Scientist: A phenylalanine on one of the target's strands lies near several leucines, forming a greasy patch. The target is a VapC family toxin from a type II toxin-antitoxin system of Acetobacteraceae.

Its sequence is: MTTHGFVLDASVAIKMVVAEPGSDAARRLRGLRLLAPDLIWAECGNILWKAVRRGILEAPQAELACATLLRLPFEVVPSAGLLPAALQRAVTLDHPAYDCLYLELAATLGLPLVTADRRLRLLASPGVQVIGLDDLT

The starting nanobody, numbered sequentially, is: QVQLQESGGGLVQPGGSLRLSCIASGRTSSIFEMGWFRQVPGKERTFVSGIFWLGKASYYVNSVKGRFTISRDRAKNTVYLQMNSLKPEDTAVYYCAALLEGSRDYYWGQGTQVTVSS

Colleague: All structures and outcomes here are model predictions, and experiments might disagree. Binder Phe32 and Phe52 start against that phenylalanine, target Phe6. The backbone of the binder's CDR2 loop hydrogen-bonds to target Asp135 and Leu136, while CDR3's Glu101 forms a salt bridge with target Arg28.

Scientist: In the first round, how does the CDR1 mutation Phe32Leu change predicted affinity?

Colleague: It probably leaves it unchanged. The smaller side chain keeps target Arg28 and Leu32 but loses Phe6 and Leu29. Binder Phe52 picks up Leu29, which may compensate. The starting design remains the running best.

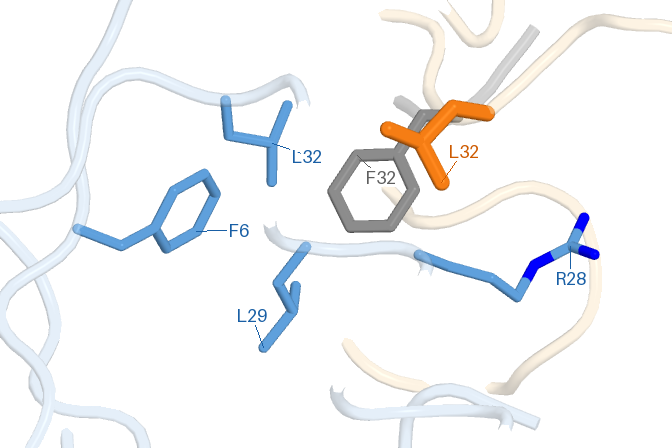
Phe32Leu beside target Phe6, Arg28, Leu29 and Leu32, with the old side chain gray, the new orange and target residues blue. These views use one predicted model apiece and draw its polar contacts as dashes; the discussion ignores those that don't recur across predictions.

Scientist: Is modelled binding lower or higher after Phe32Leu with Leu99Asn in CDR3?

Colleague: Higher, and both carry forward. Binder Leu99 rests on target Leu32, whereas asparagine only grazes it, and binder Phe52 gains that contact. Since Phe32Leu alone is neutral, Leu99Asn seems to help here, though the contacts don't make clear why.

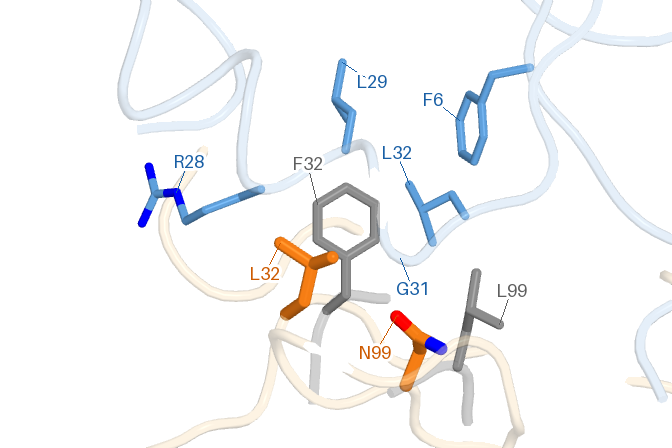
Phe32Leu and Leu99Asn near target Phe6, Gly31 and Leu32.

Scientist: Do Gly55Asn and Ser58Gly, both in CDR2, make a better or worse binder?

Colleague: A much worse one, by prediction, with no reliable placement on the target. The original residues only skim the target, Gly55 near Leu136 and Ser58 near Gln129. Adding or removing glycine changes backbone freedom, so the loop's shape may suffer.

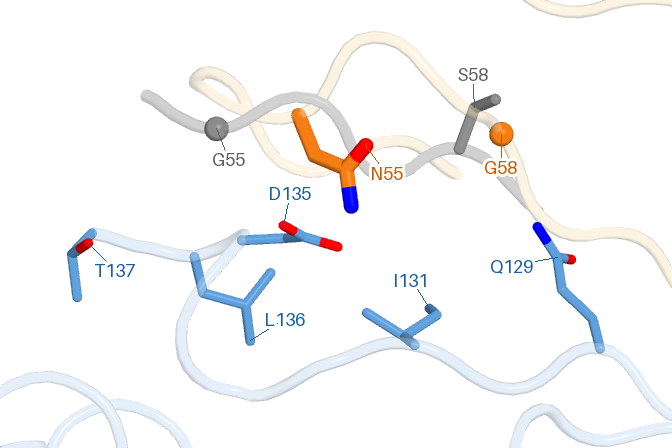
Gly55Asn and Ser58Gly near target Gln129, Asp135 and Leu136.

Scientist: With Phe52Ile and Gly55Met, would you call the result stronger or weaker?

Colleague: Weaker in the model, and its position is uncertain. Binder Phe52 lies against target Phe6, Leu29, Leu32 and Leu136. Isoleucine may not span that patch, but methionine also adds bulk, and this round can't separate them.

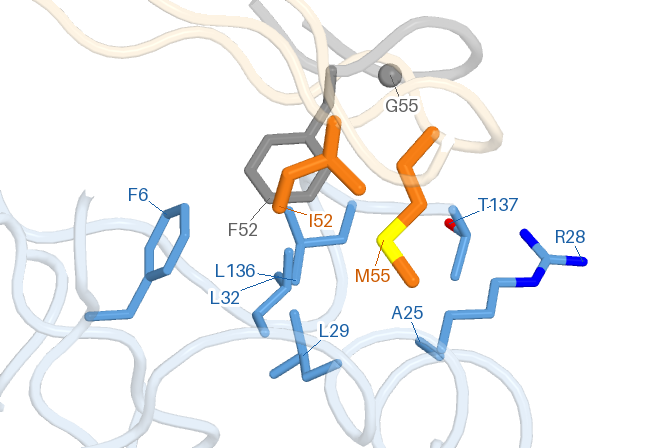
Phe52Ile and Gly55Met near target Phe6, Leu29 and Leu136.

Scientist: How does Phe52Ile alone change affinity?

Colleague: It is predicted to lower it sharply, again without a convincing complex. Isoleucine is hydrophobic but short and branched, so the patch seems to need the flat ring's shape too.

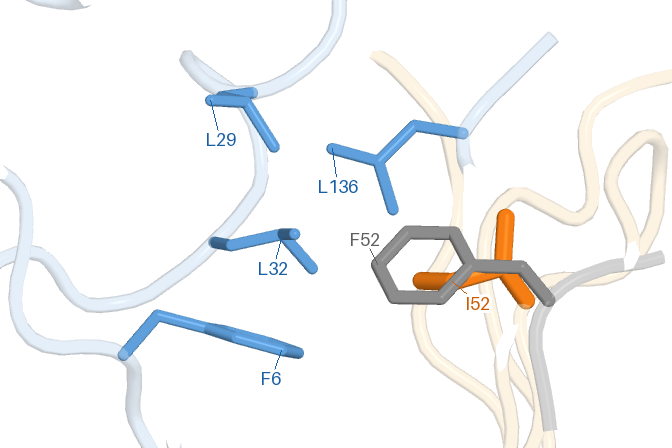
Phe52Ile among target Phe6, Leu29, Leu32 and Leu136.

Scientist: Is binding lower or higher after Phe52Leu and Tyr59Asn?

Colleague: Far lower, as computed, and no arrangement is trustworthy. Binder Tyr59, in CDR2, covers target His4, Phe6, Pro112 and Ile131. Both rings touching Phe6 go at once, and either loss could matter.

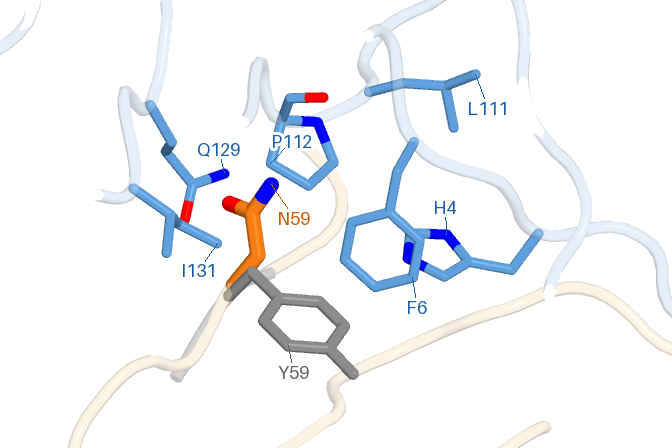
Tyr59Asn, overlaid on the earlier design's pose, near target His4, Phe6 and Pro112.

Scientist: Do Arg104Tyr and Tyr106Phe in CDR3 make a better or worse binder?

Colleague: Much worse, the model suggests, and it cannot place the binder reliably. Arg104 hydrogen-bonds to the backbone of target Pro73, while Tyr106 brushes His4. Losing the flexible arginine or the tyrosine hydroxyl may cost polar contacts.

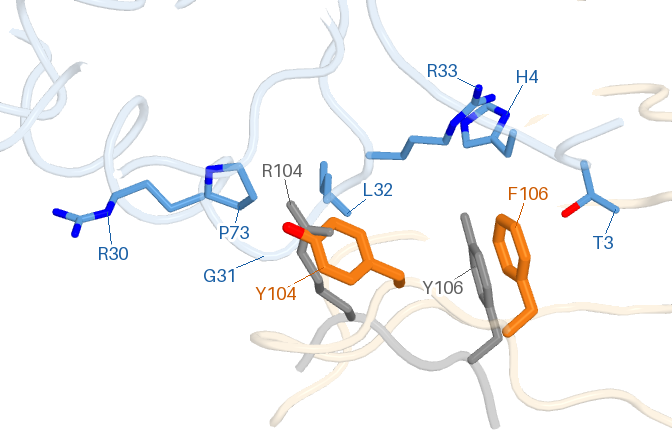
Arg104Tyr and Tyr106Phe near target His4, Arg33 and Pro73.

Scientist: Would Leu54Phe in CDR2 and Asp105Ser in CDR3 leave it stronger or weaker?

Colleague: Stronger, by prediction, giving a new running best. Binder Leu54 hardly reaches target Arg28 and Leu136, but phenylalanine settles against both, plausibly burying more surface. Binder Ser105 grazes target Thr3, and binder Tyr106 gains a hydrogen bond to His4's backbone, although the Glu101 salt bridge goes. Neither mutation can take sole credit.

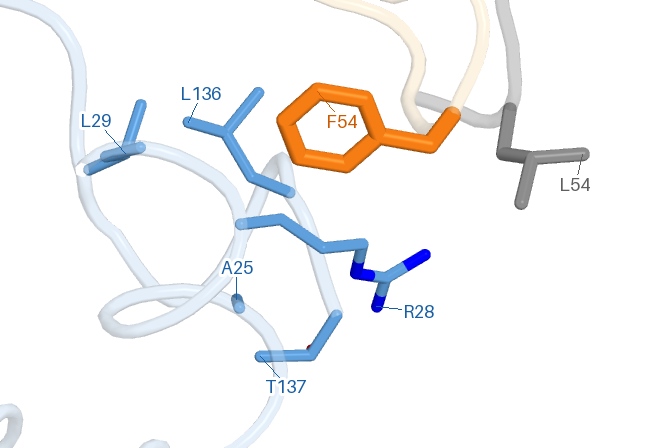
Leu54Phe beside target Ala25, Arg28 and Leu136.

Scientist: How do Phe52Trp and Lys56His, both in CDR2, change affinity?

Colleague: They probably lower it greatly. Tryptophan keeps the target's three leucines and hydrogen-bonds to Leu136's backbone, but loses Phe6, while binder Phe54 loses target Arg28. Histidine preserves lysine's backbone bond to target Asp135. The larger ring may fit poorly, though histidine could contribute.

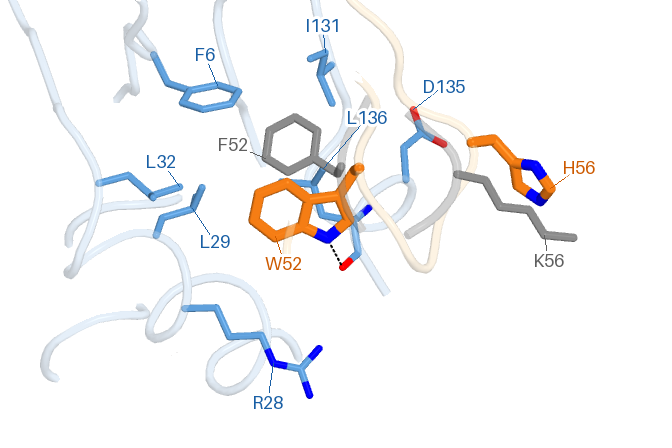
Phe52Trp and Lys56His near target Phe6, Asp135 and Leu136.

Scientist: Is binding lower or higher after Gly55Glu and Tyr59Leu?

Colleague: The prediction is far lower, with no dependable binding position. Glutamate would bring negative charge near target Asp135, and leucine offers less surface to His4 and Pro112 than tyrosine does. Either could be responsible.

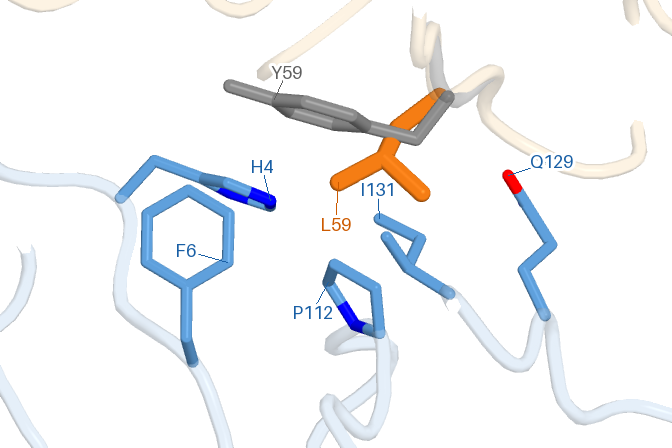
Tyr59Leu, superimposed on the earlier design's pose, near target His4, Phe6 and Pro112.

Scientist: Do Phe52Trp and Gly102Arg make a better or worse binder?

Colleague: A far worse predicted binder, whose placement is unresolved. Gly102, in CDR3, has no lasting target contact, though arginine could alter the loop. Tryptophan now features in two large drops, suggesting without proving that it is too bulky for the Phe6 patch.

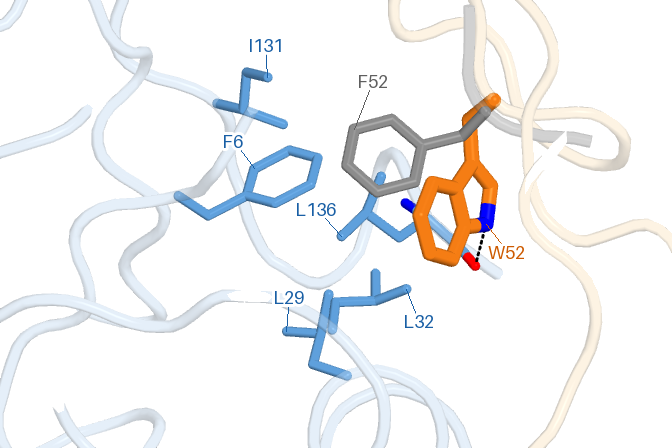
Phe52Trp among target Phe6, Leu29, Leu32 and Leu136.

Scientist: With Phe54Leu and Lys56Glu, is the result stronger or weaker?

Colleague: Much weaker in the model. Leucine gives up the ring's close fit against target Arg28 and Leu136. Glutamate keeps the backbone bond to target Asp135, but their like charges may repel. The binder's Glu101 salt bridge returns, while Tyr106 loses its hydrogen bond.

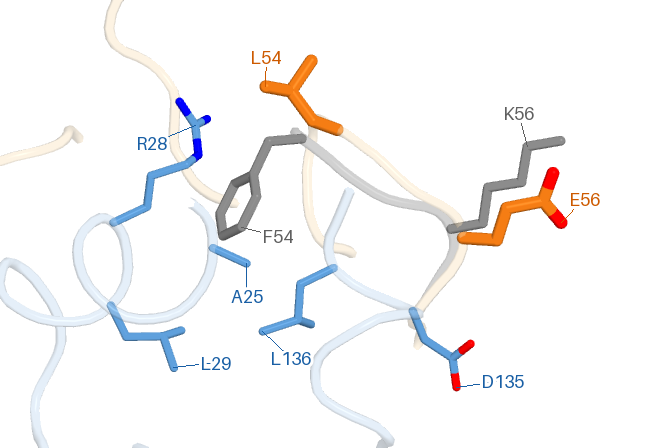
Phe54Leu and Lys56Glu near target Arg28, Asp135 and Leu136.

Scientist: How do the binder mutations Leu32Tyr and Tyr59Val change affinity?

Colleague: Computed affinity falls steeply, and no credible complex emerges. Tyrosine might crowd target Gly31 and Leu32, although phenylalanine is tolerated there in the starting design. Valine is probably too short to cover target His4 through Pro112 as the ring does.

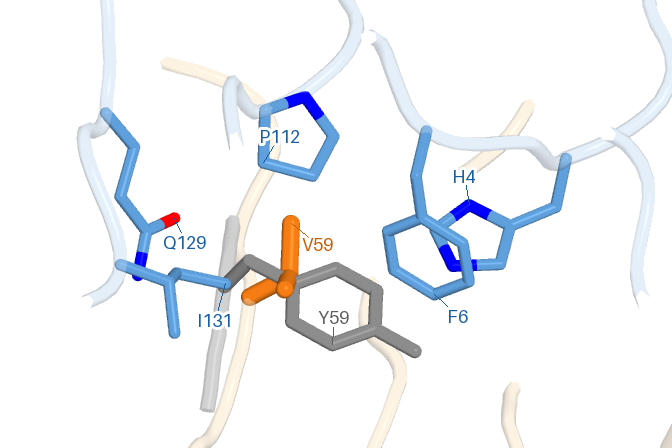
Tyr59Val near target His4, Phe6, Pro112 and Ile131.

Scientist: Is binding lower or higher after Phe54Leu and Tyr59Asn?

Colleague: Much lower, by prediction, with the binder's position in doubt. This removes the ring against target Arg28 and the one against His4, probably weakening both flanks of the hydrophobic patch.

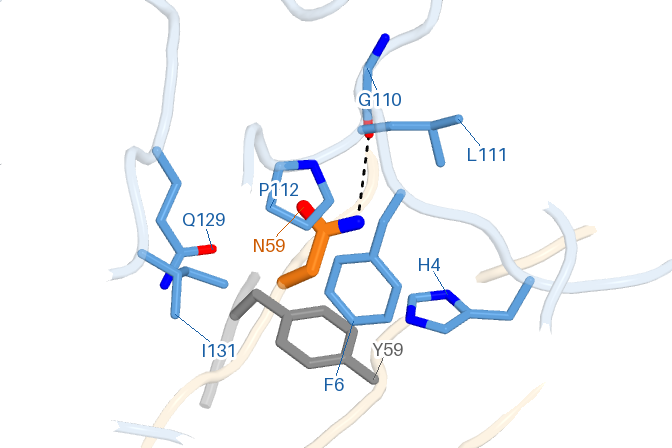
Tyr59Asn near target His4, Phe6, Pro112 and Ile131.

Scientist: Do Tyr59Leu and Tyr106Thr make a better or worse binder?

Colleague: It is expected to be much worse, and the model finds no firm placement. Both tyrosines lie against target His4, and Tyr106 also hydrogen-bonds to its backbone. Shorter side chains probably leave that histidine poorly covered.

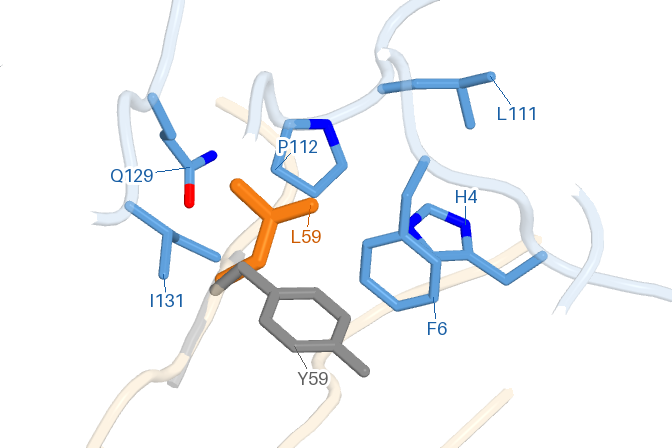
Tyr59Leu, set on the earlier design's pose, near target His4, Phe6 and Ile131.

Scientist: Would Phe54Gly and Asn99Leu leave it stronger or weaker?

Colleague: Far weaker, as modelled. Glycine loses target Arg28 and scarcely reaches Leu136. Binder Leu99 regains target Leu32 and the salt bridge returns, but these apparently cannot replace the ring. The Leu54Phe and Asp105Ser design remains the running best.

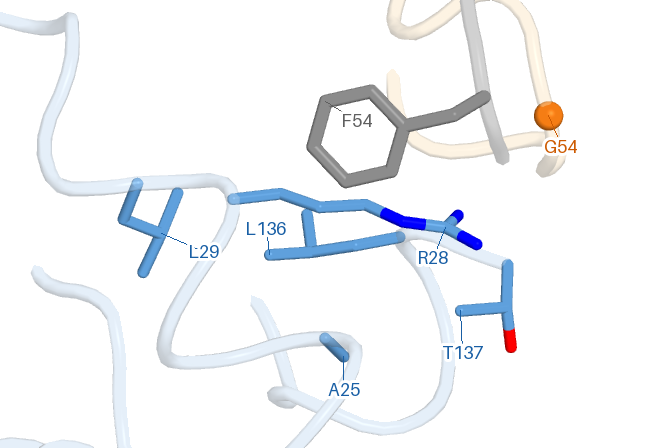
Phe54Gly near target Arg28, Leu29 and Leu136.

Scientist: How does Ser29Phe in CDR1 change affinity?

Colleague: It probably raises it, and the mutation is kept. Neither side chain touches the target consistently, so contacts don't explain the gain. An effect on loop shape is only a guess.

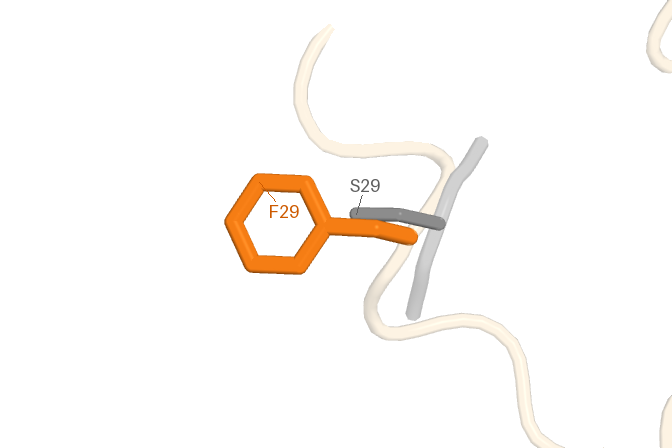
Ser29Phe, with no target residue close enough to draw.

Scientist: Is binding lower or higher after Asn99Leu and Ser105Thr?

Colleague: Higher in the prediction, and both are kept. Leucine rests on target Leu32 where asparagine only grazes it, and threonine, like serine, just brushes target Thr3. The Glu101 salt bridge with target Arg28 returns, though binder Leu32 and Tyr106 each lose some packing. Asparagine is favored at 99 earlier, so that preference may depend on the surrounding residues.

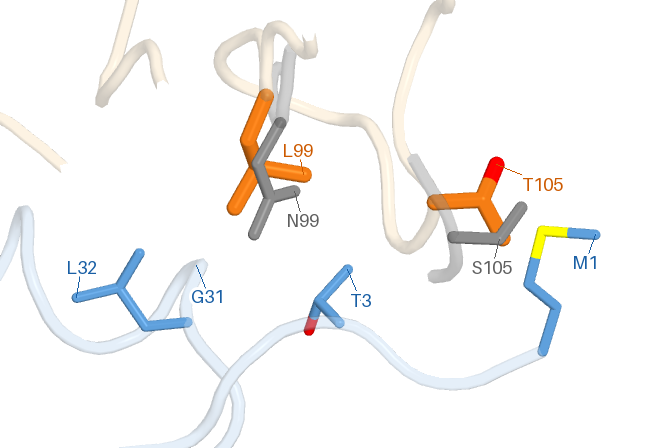
Asn99Leu and Ser105Thr near target Met1, Thr3, Gly31 and Leu32.

Scientist: Which design is best overall?

Colleague: That last one, carrying Ser29Phe, Phe32Leu, Leu54Phe and Asp105Thr relative to the start. It is predicted to bind far better, with a confidently modelled interface.

Its sequence is: QVQLQESGGGLVQPGGSLRLSCIASGRTFSILEMGWFRQVPGKERTFVSGIFWFGKASYYVNSVKGRFTISRDRAKNTVYLQMNSLKPEDTAVYYCAALLEGSRTYYWGQGTQVTVSS

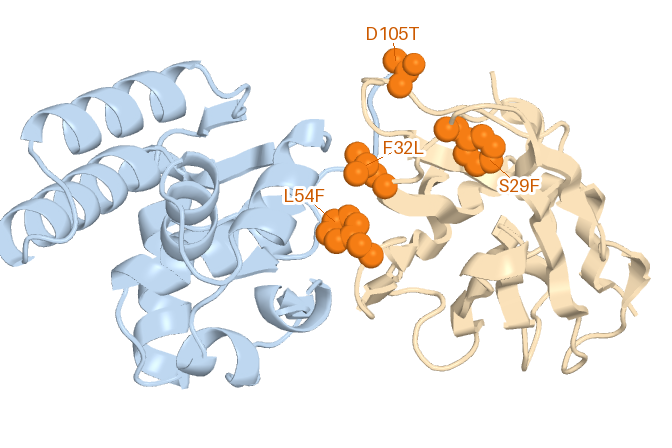
The final complex, with target pale blue, binder pale orange and side chains differing from the start as orange spheres.

Scientist: What does this target want from a binder?

Colleague: The predictions favor three aromatic rings in CDR2: Phe52 on target Phe6, Leu29, Leu32 and Leu136; Phe54 against Ala25, Arg28, Leu29 and Leu136; and Tyr59 over His4, Phe6 and Pro112. The evidence is cleanest for Phe52, since the others never change alone.

Around them, the favored design has backbone hydrogen bonds from binder Lys56 and Tyr60 to target Asp135 and Gln129. Binder Arg104 and Tyr106 bond to the target's backbone at Arg30 and His4. Binder positions 32 and 99 are more tolerant, and the Glu101 salt bridge appears optional.

The predictions argue against shrinking those three rings. More tentatively, because the mutations come in pairs, they disfavor tryptophan at binder position 52, replacing Gly55, Arg104 or Tyr106, and placing acidic side chains near target Asp135.